The target is an ArdC-like ssDNA-binding domain-containing protein from Bacillaceae, or possibly one domain of it: MATNYQLIEEACMMINFDYDGTNLKTFNEWANAGYIVKKGEKAFLTVDLWKPFVKKLTDKDGNPEIDEKTGKQKEEKRFMLKTSHLFTADQVEKGVLKKRTKKKTTVKKRTYQKKSA

The starting binder is an antibody Fv with heavy and light variable domains: VH: QVQLQQSGPRLVRPSQTLSLTCAISGDSVSSSDAAWSWIRQSPSRGLEWLGRTFYYWGWRNDYAVSVKSRITVNPDTSRNQFTLQLNSVTPEDTALYYCARMPLSFSRSSKDYREYWGQGTLVTVSS VL: QSALTQPASVSGSPGQSITISCTGTSSDVGDLKVLNWYQQHPDKAPKVLLYEASKRPSGVSSRFSGSKSGNTASLTISGLQAEDQADYHCSSLIRGKQLVFGGGTKLTVL

Here is the predicted structure of the unmutated complex.
């Protein structure tokens, strides 16, 4: 199974971009690093990357499988490929996203994904 | 259907410039989904990639080290074609020359992986 | 200097399975990045059989399969048929932005 680093590296080799492990990040990864994507920028590279996923288990009839020790539905950690949009350092600037409103469920945001044909 | 149609001379004299053209139908040479490559084949050297041109956030070129000092691959957007120029040829440049469309990246688009190759042009370098 | 090494020839009988190897021979080749397999019949251009070591384009028979371990890739043809008689090439991208082809393998179906 290819790592996300390897998936990005191979895509970068195809387009002759010198990937170093830090110079392509998603919108959220840049935000966590203290940078925001400049207004109007399109993703430099779009690639499918592994994302963690928690699968809630069901029996053969579709009913929740219950862990008798906890009383909760059994879960299995998995990874799935999801389309990811990566931006270069030239496409970002120092900044912060607005603060989350509290510890409650955050409002879902659209991911920004654009690619010129 | 993408199709590549090659044209150019079949006999070139030593020290001259070999020039070949690859006309594209069914796609644009400026598509960011593919690179436009030249490959040659000879009994002594097998398949040899020579170079490519492609558009990805600007025009880009990559050339094989063995020919880097003599090669140019150019797009022509107005005629929807791309060309090979190989300078200062010798008999060792005698080969069957192919152009090819090779995908640049594998995205989640519904398109399948496909390469499209021209019909081949046998070029003889001889006095 | 660096090259992808393939056996010069391989033979098999109809119905048999055969394997063709492709081995990187220097540090420049590494772990065979962006590895493809091609089939080439006489007087025809190469046709992609596999891309990214083991993925099949649509229209390519499932009799063709591929694997990669370290610096060696393998193409396996199961249920060998007469029309499988052809030349087979591997290719890989390597450091320095170079696409490299192996020397090719002639498959003879006896």
């Amino acid at each position: 199974m290819a790592t996300n680093y390897q998936l990005i590296e191979e895509a970068c080799m195809m387009i002759n971009f010198d990937y170093d492990g830090t110079n392509l990040k998603t919108f959220n990864e840049w935000a966590n690093a203290g940078y925001i994507v400049k207004k109007g920028e399109k993703a430099f590279l779009t690639v499918d990357l592994w994302k963690p996923f928690v699968k809630k288990l069901t029996d053969k009839d579709g009913n929740p499988e219950i862990d008798e020790k906890t009383g909760k539905q059994k879960e299995e950690k998995r990874f799935m490929l999801k389309t990811s949009h990566l931006f270069t350092a030239d496409q970002v600037e120092k900044g912060v996203l607005k603060k989350r409103t509290k510890k409650k469920t955050t409002v879902k945001k659209r991911t920004y994904q654009k690619k010129s044909a | 259907q993408v199709q590549l149609q090659q044209s150019g001379p079949r006999l070139v004299r030593p020290s001259q410039t070999l020039s070949l053209t690859c006309a594209i139908s069914g796609d644009s040479v400026s598509s960011s989904d593919a690179a436009w490559s030249w490959i040659r084949q000879s009994p002594s050297r097998g398949l040899e990639w020579l170079g490519r041109t492609f558009y990805y956030w600007g025009w880009r070129n990559d050339y094989a080290v063995s020919v880097k000092s003599r090669i140019t691959v150019n797009p022509d957007t107005s005629r929807n074609q791309f060309t090979l120029q190989l300078n200062s040829v010798t008999p060792e440049d005698t080969a069957l020359y192919y152009c090819a469309r090779m995908p640049l990246s594998f995205s989640r688009s519904s398109k399948d992986y496909r390469e499209y190759w021209g019909q081949g042009t046998l070029v003889t370098v001889s006095s | 200097q660096s090259a992808l090494t393939q056996p010069a020839s391989v033979s098999g009988s109809p119905g048999q399975s055969i394997t063709i190897s492709c081995t990187g021979t220097s540090s420049d080749v590494g772990d065979l990045k962006v590895l493809n397999w091609y089939q080439q019949h006489p007087d025809k251009a190469p046709k992609v059989l596999l891309y990214e070591a083991s993925k099949r384009p649509s229209g390519v028979s499932s009799r063709f399969s591929g694997s990669k371990s370290g610096n060696t890739a393998s193409l396996t043809i199961s249920g060998l048929q007469a029309e499988d008689q052809a030349d087979y090439h591997c290719s890989s991208l390597i450091r320095g932005k170079q696409l490299v082809f192996g020397g090719g393998t002639k498959l003879t179906v006896l």

The site joins a helical stretch of the target, bearing acidic E9 and E10 and hydrophobic A11, M13, M14 and I15, to a strand running from F44 to D48. Nearby lie T83 and the loop residues N16, D18, K42 and A43. Target residues carry no prefix, binder residues carry H: or L:, and numbering is sequential along each chain. All structures and outcomes here are computed, and none has been confirmed by experiment. Each mutant is made from the running best, initially the starting binder, and compared with it.

If we introduce H:W57Y in CDR-H2, should we expect the binder to improve?

Result: No, expect a decline. The tryptophan rests against F44 on the target strand, whereas the tyrosine mutant cannot be placed with confidence. Both residues are aromatic, so the broader surface of the indole may be what matters.

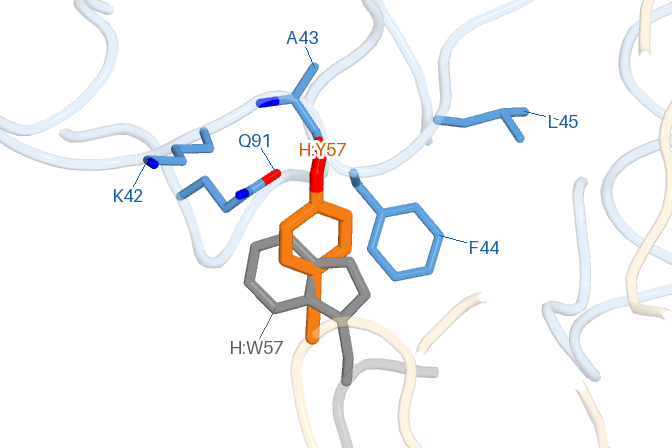
H:W57Y near K42, A43, F44, L45 and Q91, with the old side chain gray, the new one orange and target residues blue. The close-ups each come from a single predicted structure, whose polar contacts are dashed; some don't hold up in repeat predictions, and the text doesn't count them.

Should we prioritize H:Y56T, one position earlier, when choosing which binders to make?

Result: No, predicted binding falls sharply. The tyrosine bridges helix and strand, touching I15 and F44 and hydrogen bonding to the F44 backbone. The mutant has no reliable pose, but threonine is probably too short to span that gap, even though it keeps a hydroxyl.

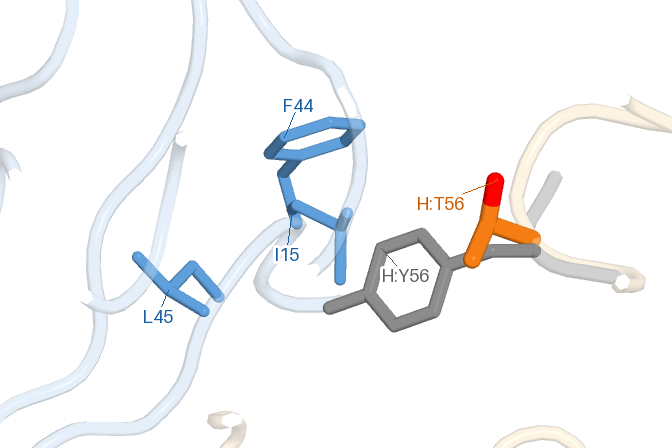
H:Y56T laid onto the earlier design's pose, beside I15, F44 and L45.

Is H:R52V, also in CDR-H2, tolerated without loss of affinity?

Result: No, affinity is predicted to drop. The arginine donates a hydrogen bond to the backbone of M14, which valine's short hydrocarbon side chain cannot do. Losing that bond is a plausible cause, although the mutant's placement is uncertain.

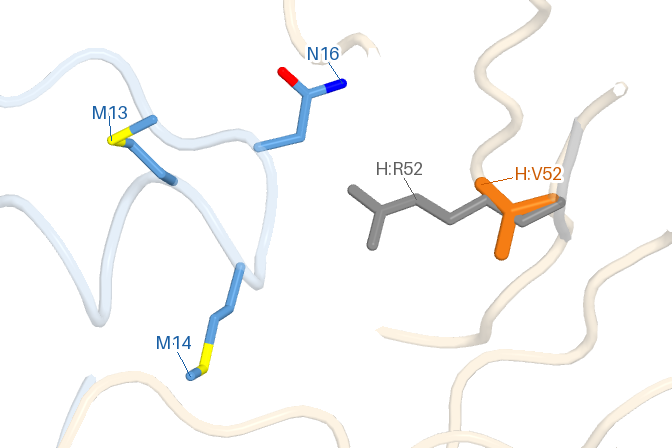
H:R52V laid onto the earlier design's pose, beside M13, M14 and N16.

Is binding lost with H:D33E + L:R95K, in CDR-H1 and CDR-L3?

Result: No, predicted binding improves, and both replacements enter the running best. Each keeps its charge while changing shape. Neither position touches the target steadily before or after, so their contacts do not explain the gain, and we cannot credit either one alone.

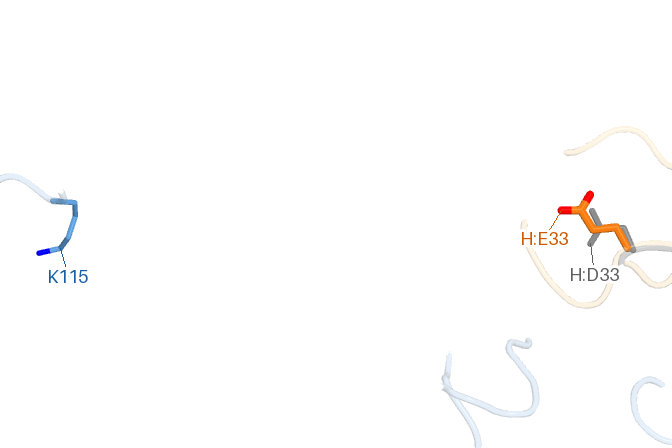
H:D33E shown with target residue K115.

Should we expect an improvement from L:K33D in CDR-L1?

Result: No, expect weaker binding. The lysine forms a salt bridge with E9 and lies against M13. Aspartate gives up both and sits against the similarly charged E10, while neighbouring L:V34 loses its contact with M14. The acidic part of this helix seems a poor place for another carboxylate.

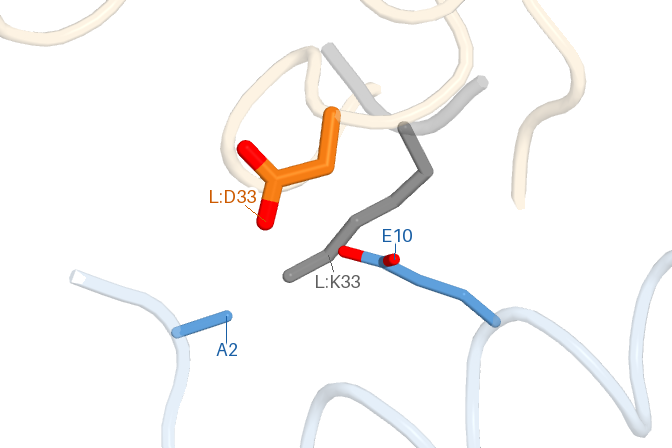
L:K33D near A2 and E10, with the old binder laid onto the new pose.

Does H:R52W + H:F106A, in CDR-H2 and CDR-H3, deserve priority?

Result: No, computed binding is far weaker. In the running best, H:F106 nestles among A11, M14, I15 and L45, a hydrophobic patch that alanine could hardly cover. Tryptophan meanwhile puts a bulky ring where arginine bonds to the M14 backbone. Either could hurt, and with paired replacements and no trustworthy pose we cannot divide the blame.

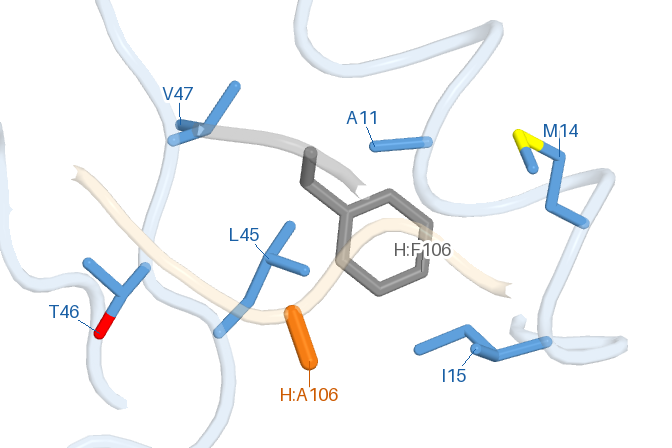
H:F106A laid onto the earlier design's pose, among A11, M14, I15, L45, T46 and V47.

Can CDR-H3 accept H:L104V without losing affinity?

Result: No, the predicted loss is large. The leucine presses against M14 and I15, while the valine mutant has no dependable placement. Valine is also hydrophobic, but it is shorter and branches closer to the backbone, which suggests that reach and shape matter here.

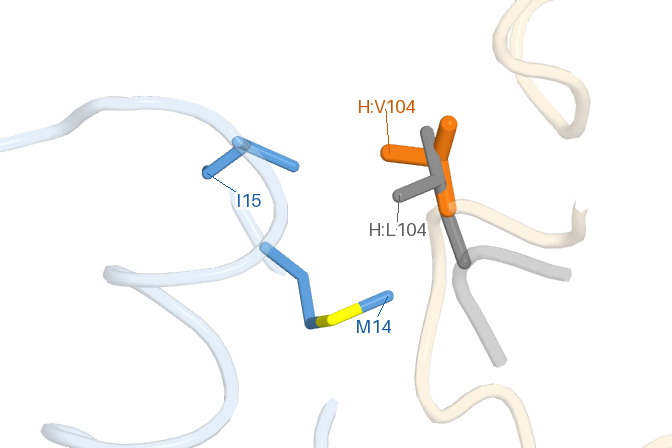
H:L104V beside M14 and I15.

Do we lose binding with H:Y56L?

Result: Yes, modelled binding declines steeply. Leucine could in principle cover some of I15 and F44, but its side chain cannot hydrogen bond to the F44 backbone, and the pose is again uncertain. Since threonine also fares badly, this position may need the tyrosine's ring and hydroxyl together.

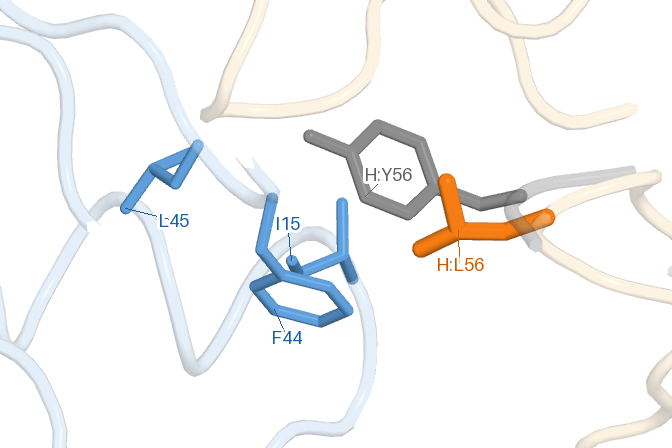
H:Y56L laid onto the earlier design's pose, beside I15, F44 and L45.

If we introduce H:F54L in CDR-H2, should the binder improve?

Result: Yes, improvement is expected, and this mutant becomes the running best. Leucine touches I15 just as phenylalanine does, and nearby H:W57 gains a hydrogen bond to the F44 backbone. Perhaps a smaller, more flexible side chain lets the loop settle better against the target.

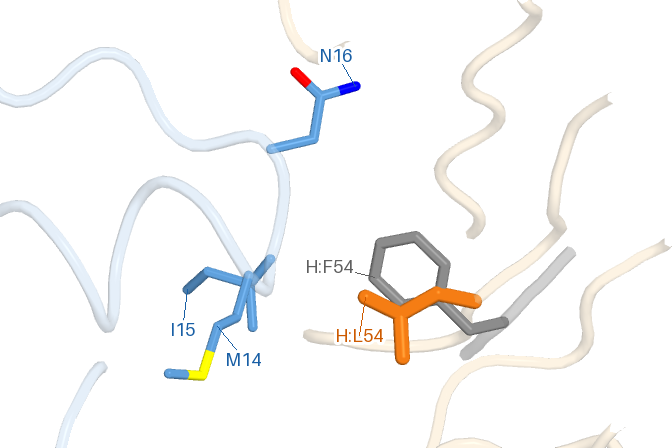
H:F54L beside M14, I15 and N16.

Should H:F106R be high among the binders we make?

Result: No, predicted binding falls a long way. The phenylalanine now contacts A11, M14, I15, L45 and V47, whereas arginine finds no steady partner. H:L104 also loses M14, and H:W57 loses both K42 and its bond to the F44 backbone. New hydrogen bonds, from H:R52 to the M13 backbone and from the H:N61 backbone to N16, apparently do not compensate. A charged group probably suits this hydrophobic patch poorly.

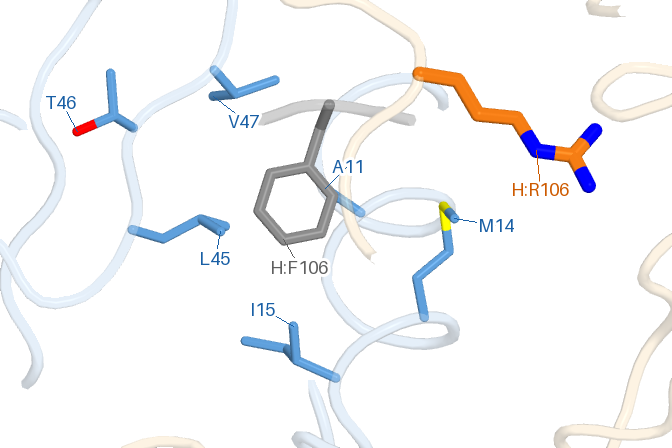
H:F106R with A11, M14, I15, L45, T46 and V47.

Is H:W57N tolerated with affinity intact?

Result: No, computed affinity declines. Asparagine still touches F44 and hydrogen bonds to the backbones of A43 and F44, but it lacks the tryptophan's contact with K42. Its neighbours rearrange too: H:Y56 leaves F44 for L45 and the T46 backbone, while H:R60 moves against F44. Taken with H:W57Y, this suggests that neither polar bonds nor a smaller ring can stand in for the indole.

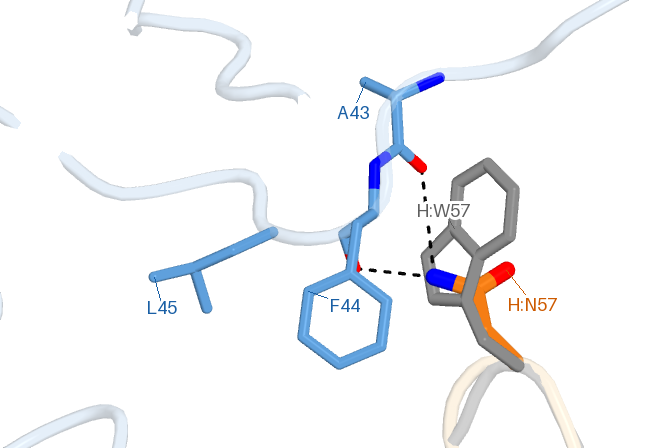
H:W57N near A43, F44 and L45, with the old binder laid onto the new pose.

Is binding lost with H:F106L + H:R108N, both in CDR-H3?

Result: Yes, a large decline is predicted. Leucine keeps A11, M14 and L45 but no longer reaches I15 or V47, and H:L104 loses I15 as well. Asparagine rests on T46, giving up the arginine's salt bridge with D48 and hydrogen bond to T83. Thinner packing and the lost charge pair may both contribute, but this mutant cannot separate them.

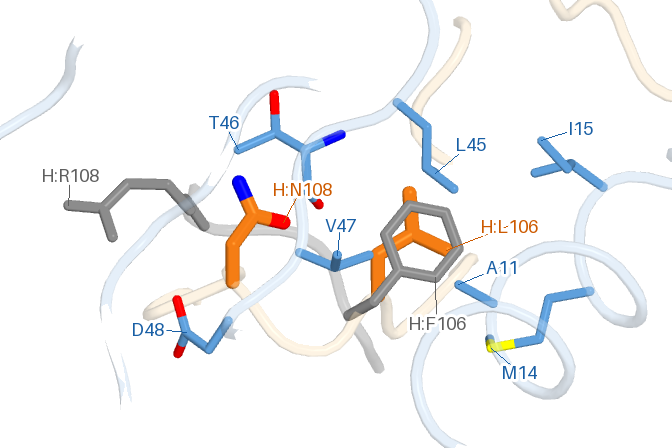
H:F106L + H:R108N with A11, M14, I15 and the stretch from L45 to D48.

Should we expect H:L54Q to improve the binder?

Result: No, expect no meaningful change, so leucine stays. Glutamine trades the I15 contact for a hydrogen bond to the M14 backbone, and H:R52 shifts its own backbone bond from M14 to M13. With leucine and glutamine about level, avoiding the bulky ring may matter more here than being hydrophobic.

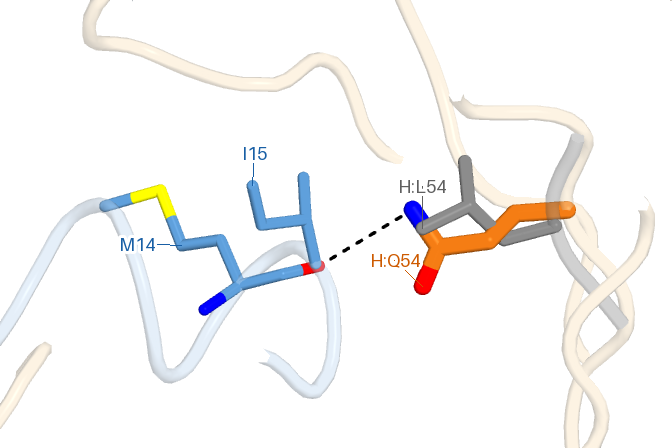
H:L54Q beside M14 and I15.

Should we give priority to L:K97Y in CDR-L3?

Result: Yes, predicted binding rises, and the replacement joins the running best. The lysine touches and hydrogen bonds to N16 and forms a salt bridge with D18. Tyrosine lies against both M14 and N16, while L:K95, introduced earlier, takes over the bridge to D18. The gain plausibly comes from covering more of the helix while keeping a partner for that charge.

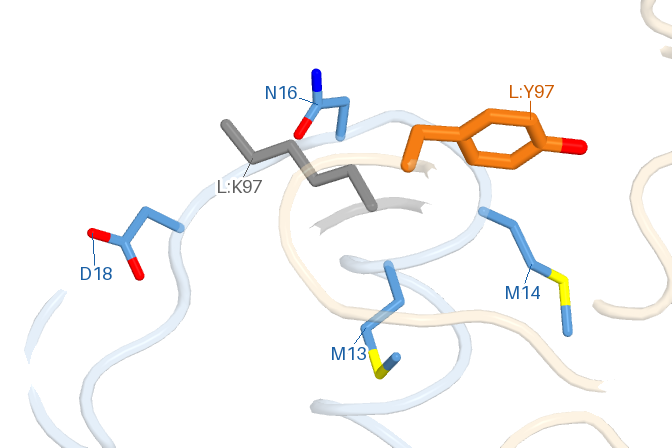
L:K97Y beside M13, M14, N16 and D18.

Is L:L93M, in the same loop, tolerated without loss of affinity?

Result: Yes, predicted affinity is about the same, and the running best keeps its leucine. Methionine holds on to M13 but loses M14. Elsewhere, the L:V34 backbone gains a hydrogen bond to E10, and H:R108 loses its salt bridge with D48. These changes may roughly cancel.

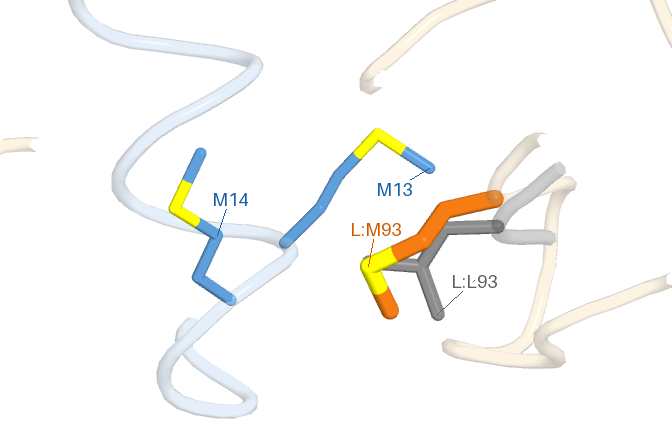
L:L93M beside M13 and M14.

The best design overall carries H:D33E + H:F54L + L:R95K + L:K97Y. It is predicted to bind far better than the start, with moderate confidence in its modelled interface.

Its sequence is: VH: QVQLQQSGPRLVRPSQTLSLTCAISGDSVSSSEAAWSWIRQSPSRGLEWLGRTLYYWGWRNDYAVSVKSRITVNPDTSRNQFTLQLNSVTPEDTALYYCARMPLSFSRSSKDYREYWGQGTLVTVSS VL: QSALTQPASVSGSPGQSITISCTGTSSDVGDLKVLNWYQQHPDKAPKVLLYEASKRPSGVSSRFSGSKSGNTASLTISGLQAEDQADYHCSSLIKGYQLVFGGGTKLTVL

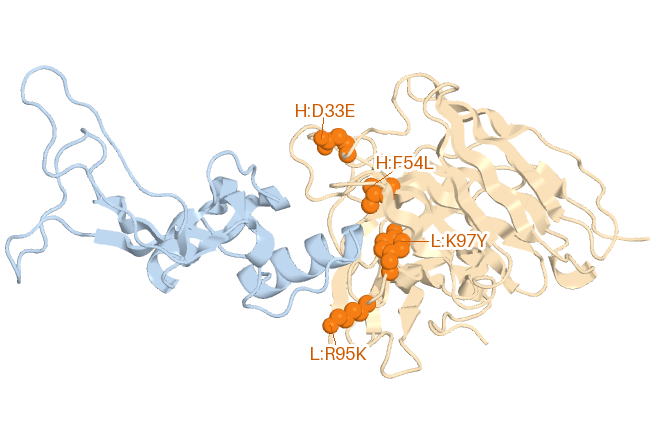
The whole final complex, with the target pale blue, the binder pale orange and side chains that differ from the start as orange spheres.

What, then, does this target want from a binder? The predictions favor close hydrophobic coverage where its helix meets its strand: phenylalanine at H:106 spanning both, and leucine at H:104 reaching M14 and I15. Around F44 they favor large aromatics that can also bond to backbone, namely tyrosine at H:56 and tryptophan at H:57. Tyrosine at L:97 extends the coverage across M14 and N16. There is more freedom at H:54, where leucine or glutamine is preferable to phenylalanine, and at L:93, which accepts leucine or methionine.

Around that core, the favored design keeps arginine at H:52 for the M14 backbone and sets positive side chains near the target's acids. L:K33 lies against E9 and E10, though without its initial salt bridge, while L:K95 pairs with D18 and H:R108 with D48. Neither of those last two positions is tested alone. The predictions argue against shrinking the core side chains, even conservatively, putting a charge into the hydrophobic patch, or bringing another acid up to E9 and E10.